# Designing a minibinder against a bacterial GIY-YIG domain-containing protein

The target was a bacterial GIY-YIG domain-containing protein.

Target sequence: MRSFYVYIMASKRNGTLYVGSTVDLIKRVWQHKQKVVPAFTATYNVHILVYYEIHQSYIEAARREKRFKNWPRQWKINTIEQLNSEWRDLYEDICR

Starting binder: MRTLENFTIELLKDLKEEWTEALKTGDDNSWAAYDEDDNLLLSSTPEVIIDFIERIAKTIIEKENQ

Predicted starting complex, target first:
Amino acid sequence: MRSFYVYIMASKRNGTLYVGSTVDLIKRVWQHKQKVVPAFTATYNVHILVYYEIHQSYIEAARREKRFKNWPRQWKINTIEQLNSEWRDLYEDICR
Amino acid sequence: MRTLENFTIELLKDLKEEWTEALKTGDDNSWAAYDEDDNLLLSSTPEVIIDFIERIAKTIIEKENQ
């Protein structure tokens, strides 16, 4: 069964937010940290993984990602802080 | 933080393959970044990913010619 991830990267607490989706969360976050991502993304230094979700369906992940993109910023922040109130980098957790 | 020029040719080839596959599958080829005031900074299209792939390929060629 294939997993689909919807995730949020940040430059800092309450900083620039990046919303994306991927099938390989560990590799994609590593690319963000190395700034080997498309175009202007590297200039915003979104290097902290502050939130992610796992879905078992492409359609559900795509719908969820679209909802995140349409949400007011405060709703994105509320979602992050519900499980990650300190904006801790979750990268080491997913690498286990 | 590293730039493309600091990567080995082997790693650049792996990176190129990864983003080529992402383009084919639709993986992370539609994403958005928002500043602290909730202004949309960037929303990507496949064209942005294609440009990135071409930049990696150019860097590989340049490093092979050094």

Every structure and binding outcome here is a prediction from a modelled interface, not a measurement.

## Step 1: D28H/A33R

With D28H/A33R, the binder was predicted to bind worse than the start. The replacements removed a negative charge from a loop and added a long, positive side chain to the first strand. Neither version could be placed reliably on the target, so contacts could not explain the difference. The start remained the working design.

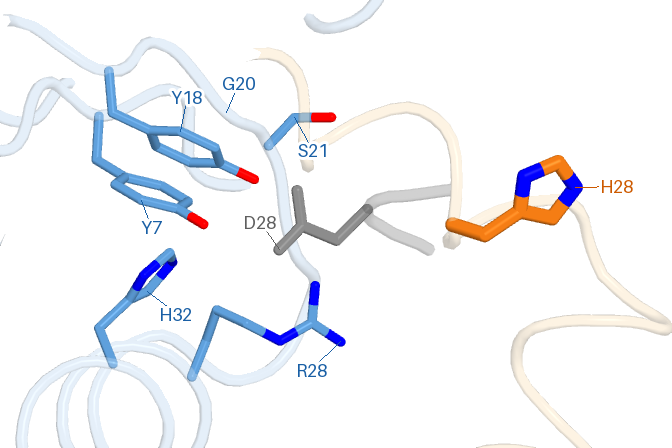
D28H near target Tyr18, Ser21 and Arg28, with the old side chain in gray, the new one in orange and target residues in blue. Throughout, dashed lines are the polar contacts of just the one model drawn; the description keeps to bonds found in a majority of the models.

## Step 2: R2L

R2L left predicted binding about the same. Trading a charged arginine for a hydrophobic leucine near the binder's amino terminus still gave no dependable model of the complex, and the replacement was dropped.

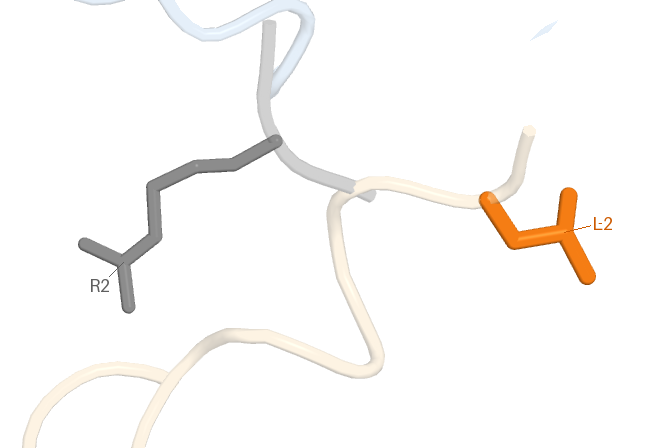
R2L, with the old binder laid onto the new pose and no target residue near enough to draw.

## Step 3: D27K

D27K made the modelled interaction stronger. The binder now took up a defined position, with its new loop residue Lys27 resting against target Tyr58. Lysine's long hydrocarbon stem probably suited the aromatic ring better than a short aspartate, though the charge reversal may also have mattered. This variant became the working design.

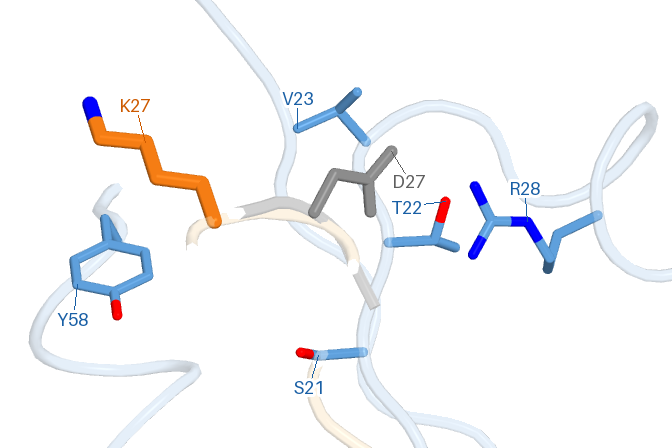
D27K with target Thr22, Arg28 and Tyr58.

## Step 4: E18Y/D38Y

Predicted binding was far weaker with E18Y/D38Y, which was discarded. Glu18, in the binder's first helix, had formed salt bridges with target Lys27 and Arg28 and a hydrogen bond to Gln31. Binder Asp38, in a loop, had paired with target Lys76 and hydrogen-bonded to the Arg73 backbone. With both charges gone, the binder's placement became uncertain, suggesting that these basic patches favored acidic partners.

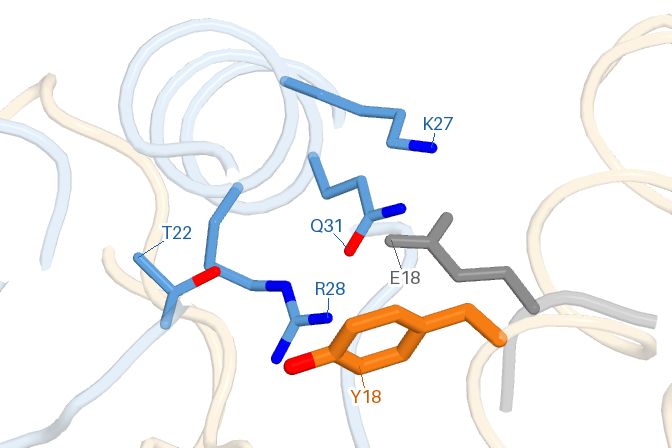
E18Y laid onto the earlier design's pose, beside target Lys27, Arg28 and Gln31.

## Step 5: W19R/S30P

W19R/S30P was expected to be a much weaker binder. In the working design, Trp19 of the first helix lay against target Arg28 and Pro38. The binder's loop residue Ser30 made a backbone hydrogen bond with target Ser21 and also bonded to Glu65 and Lys69.

Proline lacks a backbone amide hydrogen, and an arginine beside target Arg28 could be repelled. Either might explain why no reliable complex emerged. Neither replacement was kept.

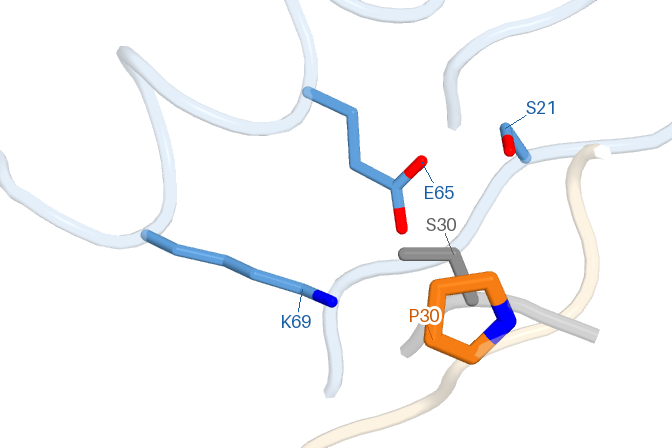
S30P with target Ser21, Glu65 and Lys69.

## Step 6: S30M/F52Y

S30M/F52Y made little difference to predicted binding and was not adopted. Binder Met30 kept the backbone bond with target Ser21 but lost serine's bonds to Glu65 and Lys69. In the binder's second helix, Phe52 had covered target Val36, Val37 and Pro38. Tyrosine still touched the latter two and hydrogen-bonded to the backbone of both valines.

Elsewhere, the backbones of binder Asn29 and Trp31 gained bonds to target Ser21 and Glu65, respectively, while binder Val48 left target Pro38. Gains and losses may have cancelled.

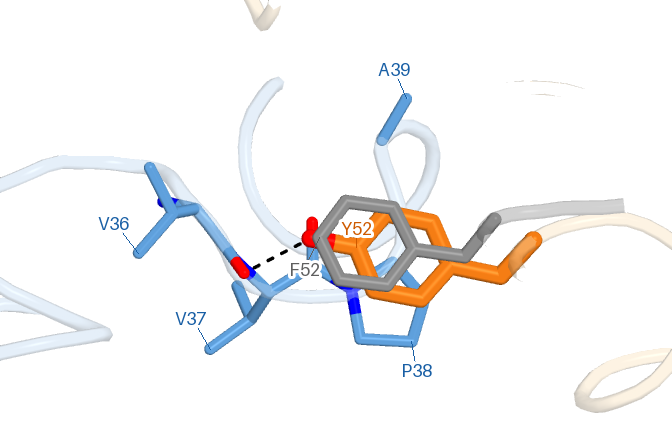
F52Y with target Val36, Val37, Pro38 and Ala39.

## Step 7: W19Y

The modelled interaction was essentially unchanged by W19Y. Like tryptophan, the binder's tyrosine sat against target Pro38, and it exchanged packing against Arg28 for a hydrogen bond. A different aromatic ring apparently served about as well, and the working design retained Trp19.

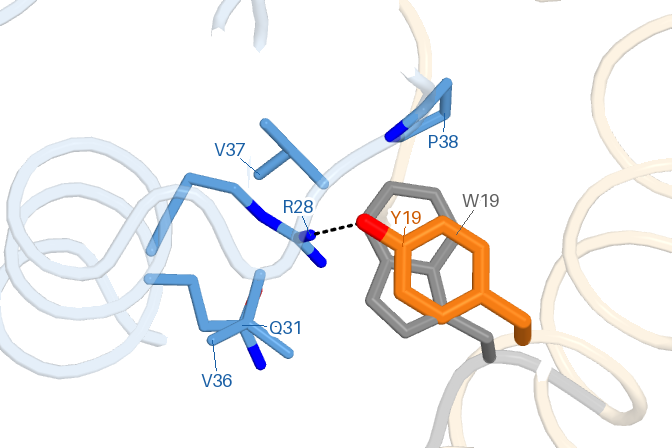
W19Y with target Arg28, Gln31 and Pro38.

## Step 8: S30T/D38T

S30T/D38T was predicted to diminish binding sharply and was set aside. Threonine at binder position 38 could not reproduce aspartate's salt bridge to target Lys76. At binder position 30 it kept a hydroxyl, but its branch may have disturbed the backbone pairing with target Ser21. The variant had no trustworthy bound structure, and the two effects could not be separated.

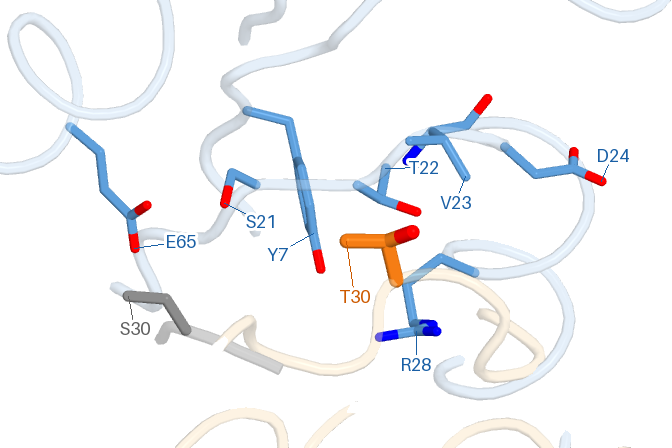
S30T laid onto the earlier design's pose, near target Ser21, Thr22 and Glu65.

## Step 9: E18R/A32T

E18R/A32T was predicted to bind far worse. Arginine reversed the binder charge that had faced target Lys27 and Arg28, probably turning attraction into repulsion. Binder Ala32, in the first strand, had paired its backbone with target Val19 and touched Lys69, where a branched threonine may have fitted poorly. The binder lost its defined position, and the working design stayed as it was.

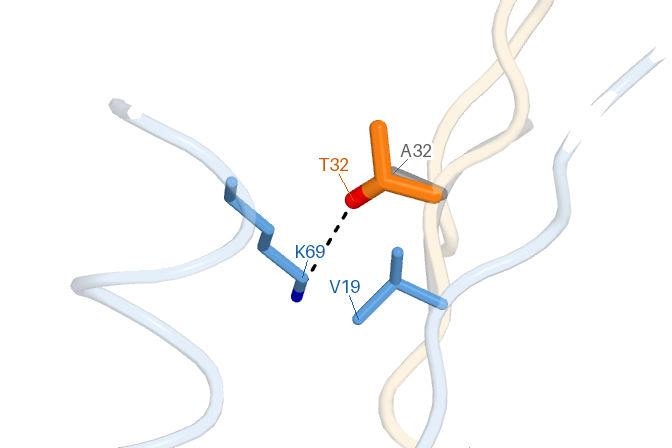
A32T with target Val19 and Lys69.

## Step 10: G26Y/S30H

The modelled interaction got weaker with G26Y/S30H, so neither replacement went forward. Binder Gly26 had only grazed target Tyr58, while binder Ser30 had bonded to target Ser21, Glu65 and Lys69. Bulky rings might have distorted this binder loop, but the new complex was too uncertain to show it.

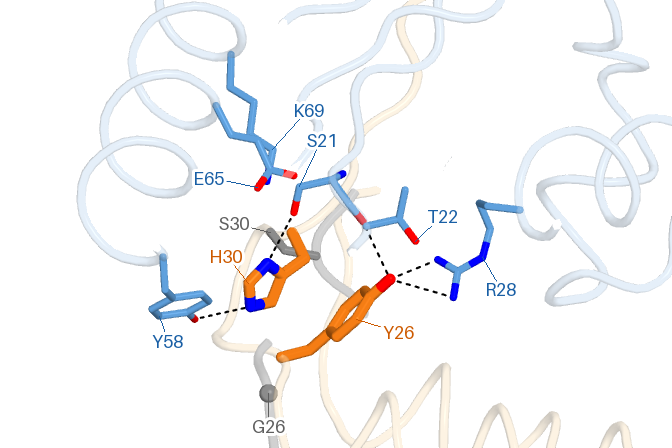
G26Y/S30H with target Ser21, Tyr58, Glu65 and Lys69.

## Step 11: F7L/L42E

F7L/L42E was predicted to boost binding, and both replacements joined the working design. In the binder's second strand, Leu42 had simply leaned on target Phe40. Glutamate hydrogen-bonded to the backbone of target Phe40 and Thr41 and to the Thr41 side chain, while touching Ala39 and Tyr44.

The binder's loop residue Phe7 had contacted target Trp30, Gln34 and Val36, whereas leucine reached only Val36. Binder Trp19 also gained a hydrogen bond to target Gln31, and binder Ala33 and Val48 reached target Tyr44 and Ala39, respectively. Glutamate's polar network was a plausible source of the gain, but neither replacement was tested alone.

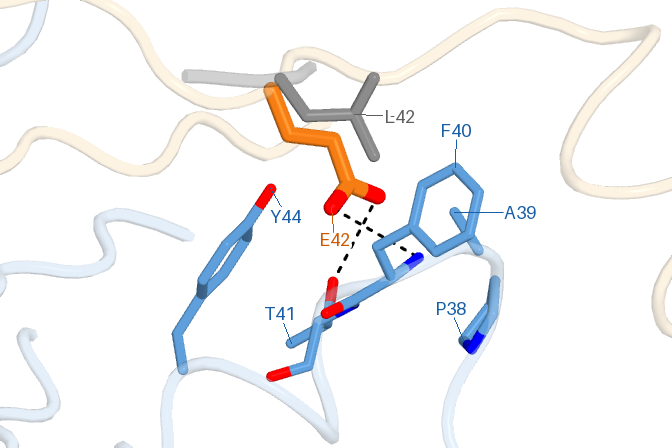
L42E with target Ala39, Phe40, Thr41 and Tyr44.

## Step 12: D28G/V48I

Predicted binding became far stronger with D28G/V48I, the next working design. Binder Asp28 had rested against target Thr22, whereas glycine used its backbone to hydrogen-bond to target Arg28. Glycine's flexibility may have let the loop settle into a better shape.

In the binder's second helix, Ile48 kept valine's contact with target Ala39 but not with Pro38. Isoleucine generally suits a helix better than valine, so it may have helped the fold. The contacts alone did not account for so large a gain.

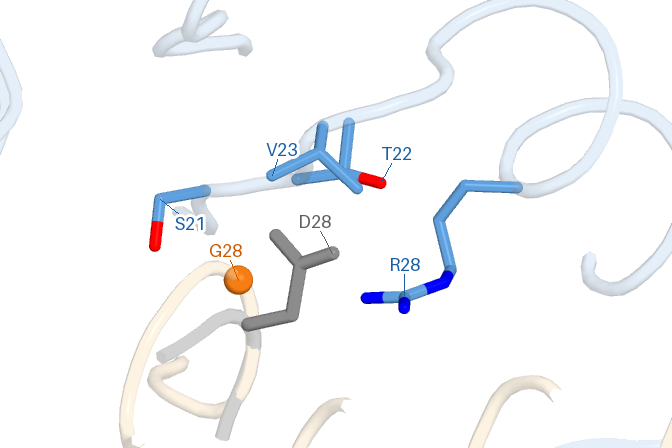
D28G with target Ser21, Thr22 and Arg28.

## Step 13: L7I/L15Q

L7I/L15Q made the modelled interaction much weaker and was rejected. Binder position 7 still touched target Val36. Gln15, in the binder's first helix, kept leucine's contacts with target Gln31 and Val36 and even added a hydrogen bond to Gln31.

The losses lay elsewhere: binder Trp19 gave up its bond to target Gln31 and its contact with Pro38, and binder Gly28 lost its bond to target Arg28. Glutamine may have competed for Gln31 and unsettled its neighbors, a reason to judge a new hydrogen bond by what it displaces.

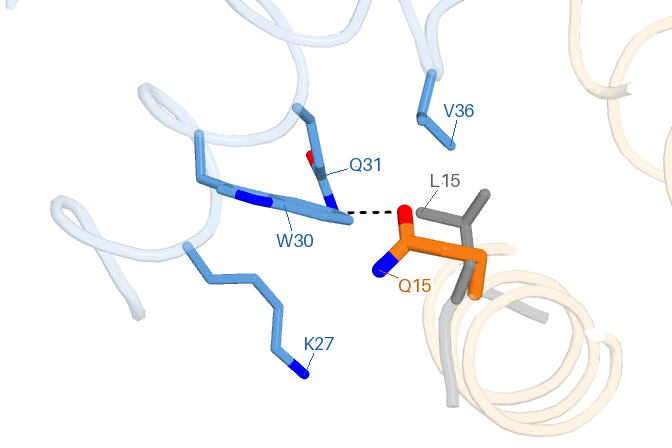
L15Q with target Trp30, Gln31 and Val36.

## Step 14: A33Y/E42Y

A33Y/E42Y was expected to be a weaker binder and was not kept. Ala33, in the binder's first strand, had touched target Tyr18 and Tyr44. Tyrosine also reached target Phe40, Thr41 and Val46, hydrogen-bonding to Thr41. However, binder Tyr42 merely lay against target Phe40, without glutamate's hydrogen bonds, and binder Leu41 lost its backbone bond to target Tyr44. The added packing apparently did not repay those losses.

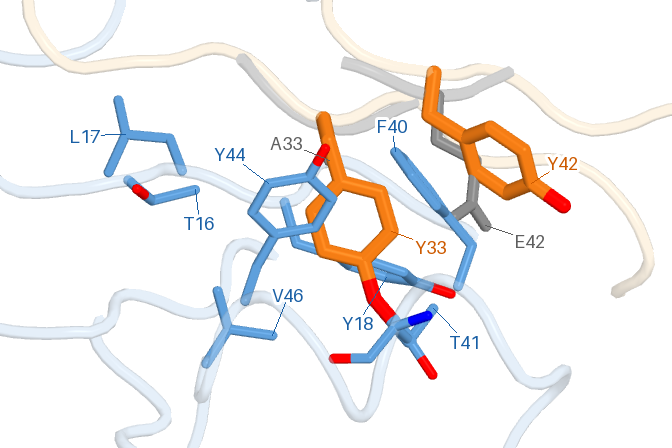
A33Y/E42Y with target Tyr18, Phe40, Thr41 and Tyr44.

## Step 15: D35E/F52V

With D35E/F52V, predicted binding was much weaker. The binder's loop residue Asp35 had bonded to target Arg73 through its backbone, which glutamate could in principle also do. Valine was probably too small to replace binder Phe52 across target Val36, Val37 and Pro38. No dependable complex remained to distinguish these effects, and both replacements were dropped.

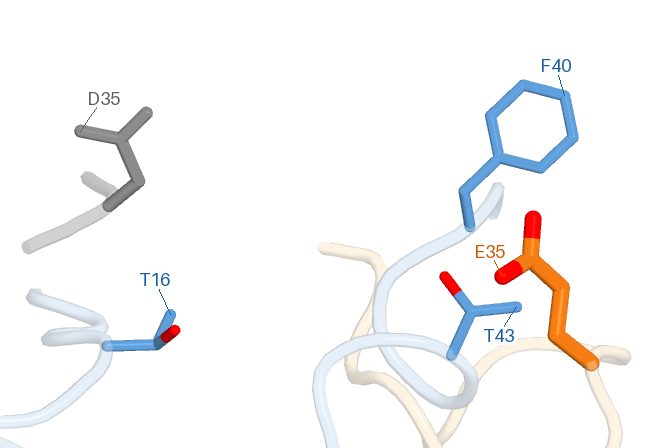
D35E laid onto the earlier design's pose, near target Thr16, Phe40 and Thr43.

## Step 16: E36D/E42I

E36D/E42I was predicted to bind worse, leaving the working design unchanged. The binder's loop residue Glu36 had formed a salt bridge with target Lys12 and a backbone hydrogen bond to Arg73. The shorter aspartate only brushed target Asn14, Gly15 and Arg73, suggesting that reach mattered as well as charge.

Binder Ile42 still touched target Tyr44 but lacked the hydrogen bonds to Phe40 and Thr41. Target Tyr44 also lost its contact with binder Ala33 and its bond to the binder's Leu41 backbone.

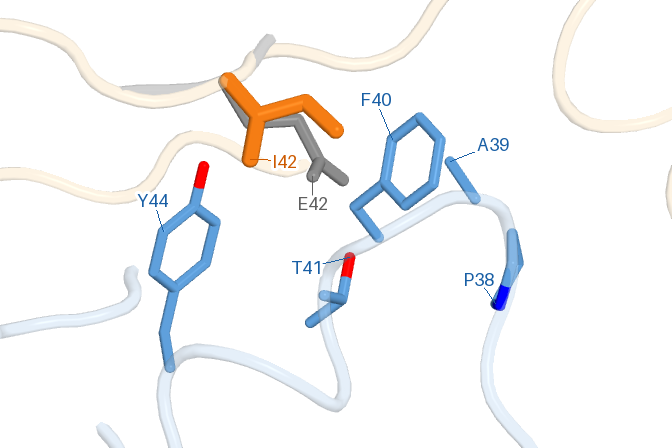
E42I with target Phe40, Thr41 and Tyr44.

## Step 17: M1I

Predicted binding held about steady with M1I, which was not carried forward. The binder's first residue had only skimmed target Ala42, and isoleucine made no consistent contact, so there was probably little at stake.

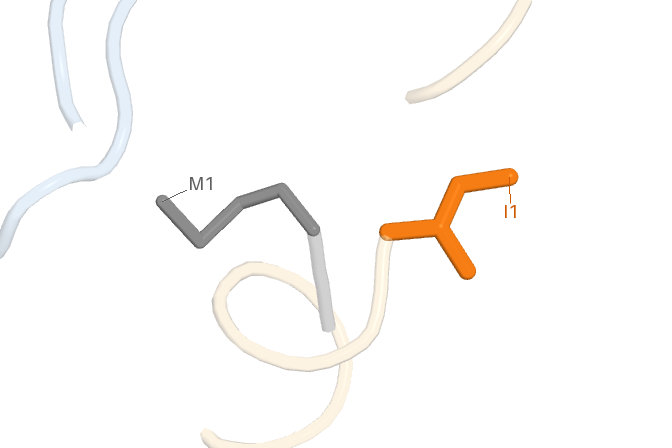
M1I, with the old binder laid onto the new pose and no target residue within drawing range.

## Step 18: L15H/W31Y

L15H/W31Y was predicted to diminish binding greatly and was discarded. Binder Leu15 had nestled against target Gln31 and Val36, while Trp31, in the binder's first strand, had spanned target Tyr18 and Pro38. A more polar histidine and a smaller tyrosine may have filled these sites poorly, although the variant could not be positioned well enough to tell.

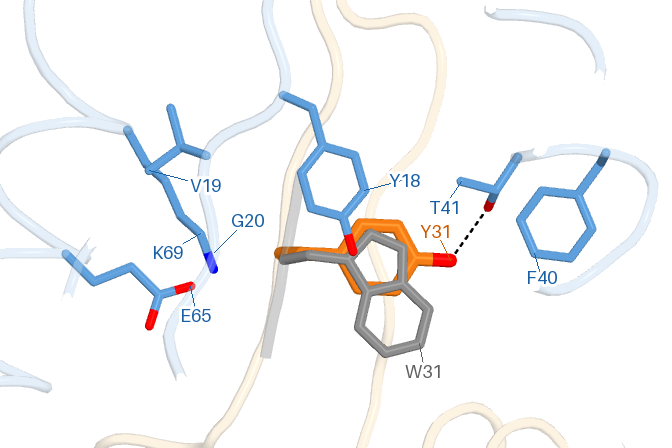
W31Y with target Tyr18, Val19 and Phe40.

## The final design

The best design in the series carried F7L/D27K/D28G/L42E/V48I. It was predicted to bind far better than the start, and its interface was modelled with confidence.

Final binder: MRTLENLTIELLKDLKEEWTEALKTGKGNSWAAYDEDDNLLESSTPEIIIDFIERIAKTIIEKENQ

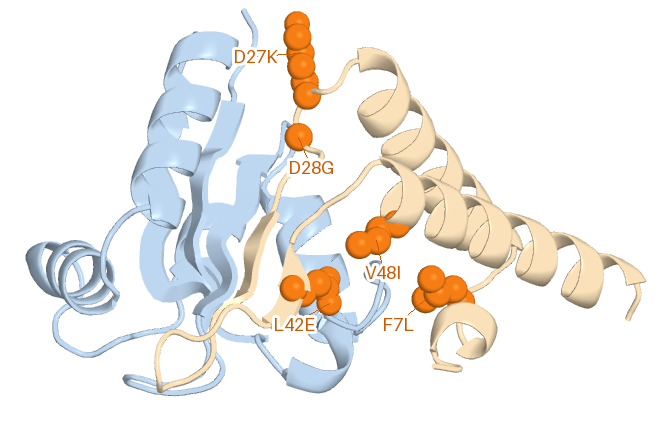
The whole final complex, with the target in pale blue, the binder in pale orange and side chains that differ from the start as orange spheres.

## What this target wants from a binder

The predictions favored a binder that paired with the target's strand, joining the backbones of binder Ser30, Ala32 and Tyr34 to target Ser21, Val19 and Leu17. In the preceding binder loop they favored Lys27 against target Tyr58, the only gain traced to a single replacement, and a flexible Gly28, which arrived together with Ile48 in the second helix.

Around that core, the favored design offered acidic side chains. Binder Asp14 and Glu18 faced target Lys27, with Glu18 also reaching Arg28. Binder Glu36 met target Lys12, binder Asp38 met target Lys76, and binder Glu42 hydrogen-bonded to target Phe40 and Thr41. The target's loop from Val36 to Ala39 suited hydrophobic partners, supplied by binder Leu7, Leu15, Trp19, Trp31, Ile48 and Phe52. Tyrosine was tolerated at binder position 19, and at 52 alongside Met30.

The predictions argued against removing, shortening or reversing the tested acids at binder positions 18, 36, 38 and 42, making Leu15 polar, or shrinking Trp31 or Phe52. Variants with proline, threonine or histidine at binder position 30 also fared poorly. All these warnings came from paired replacements, so none pinned the cost on one residue.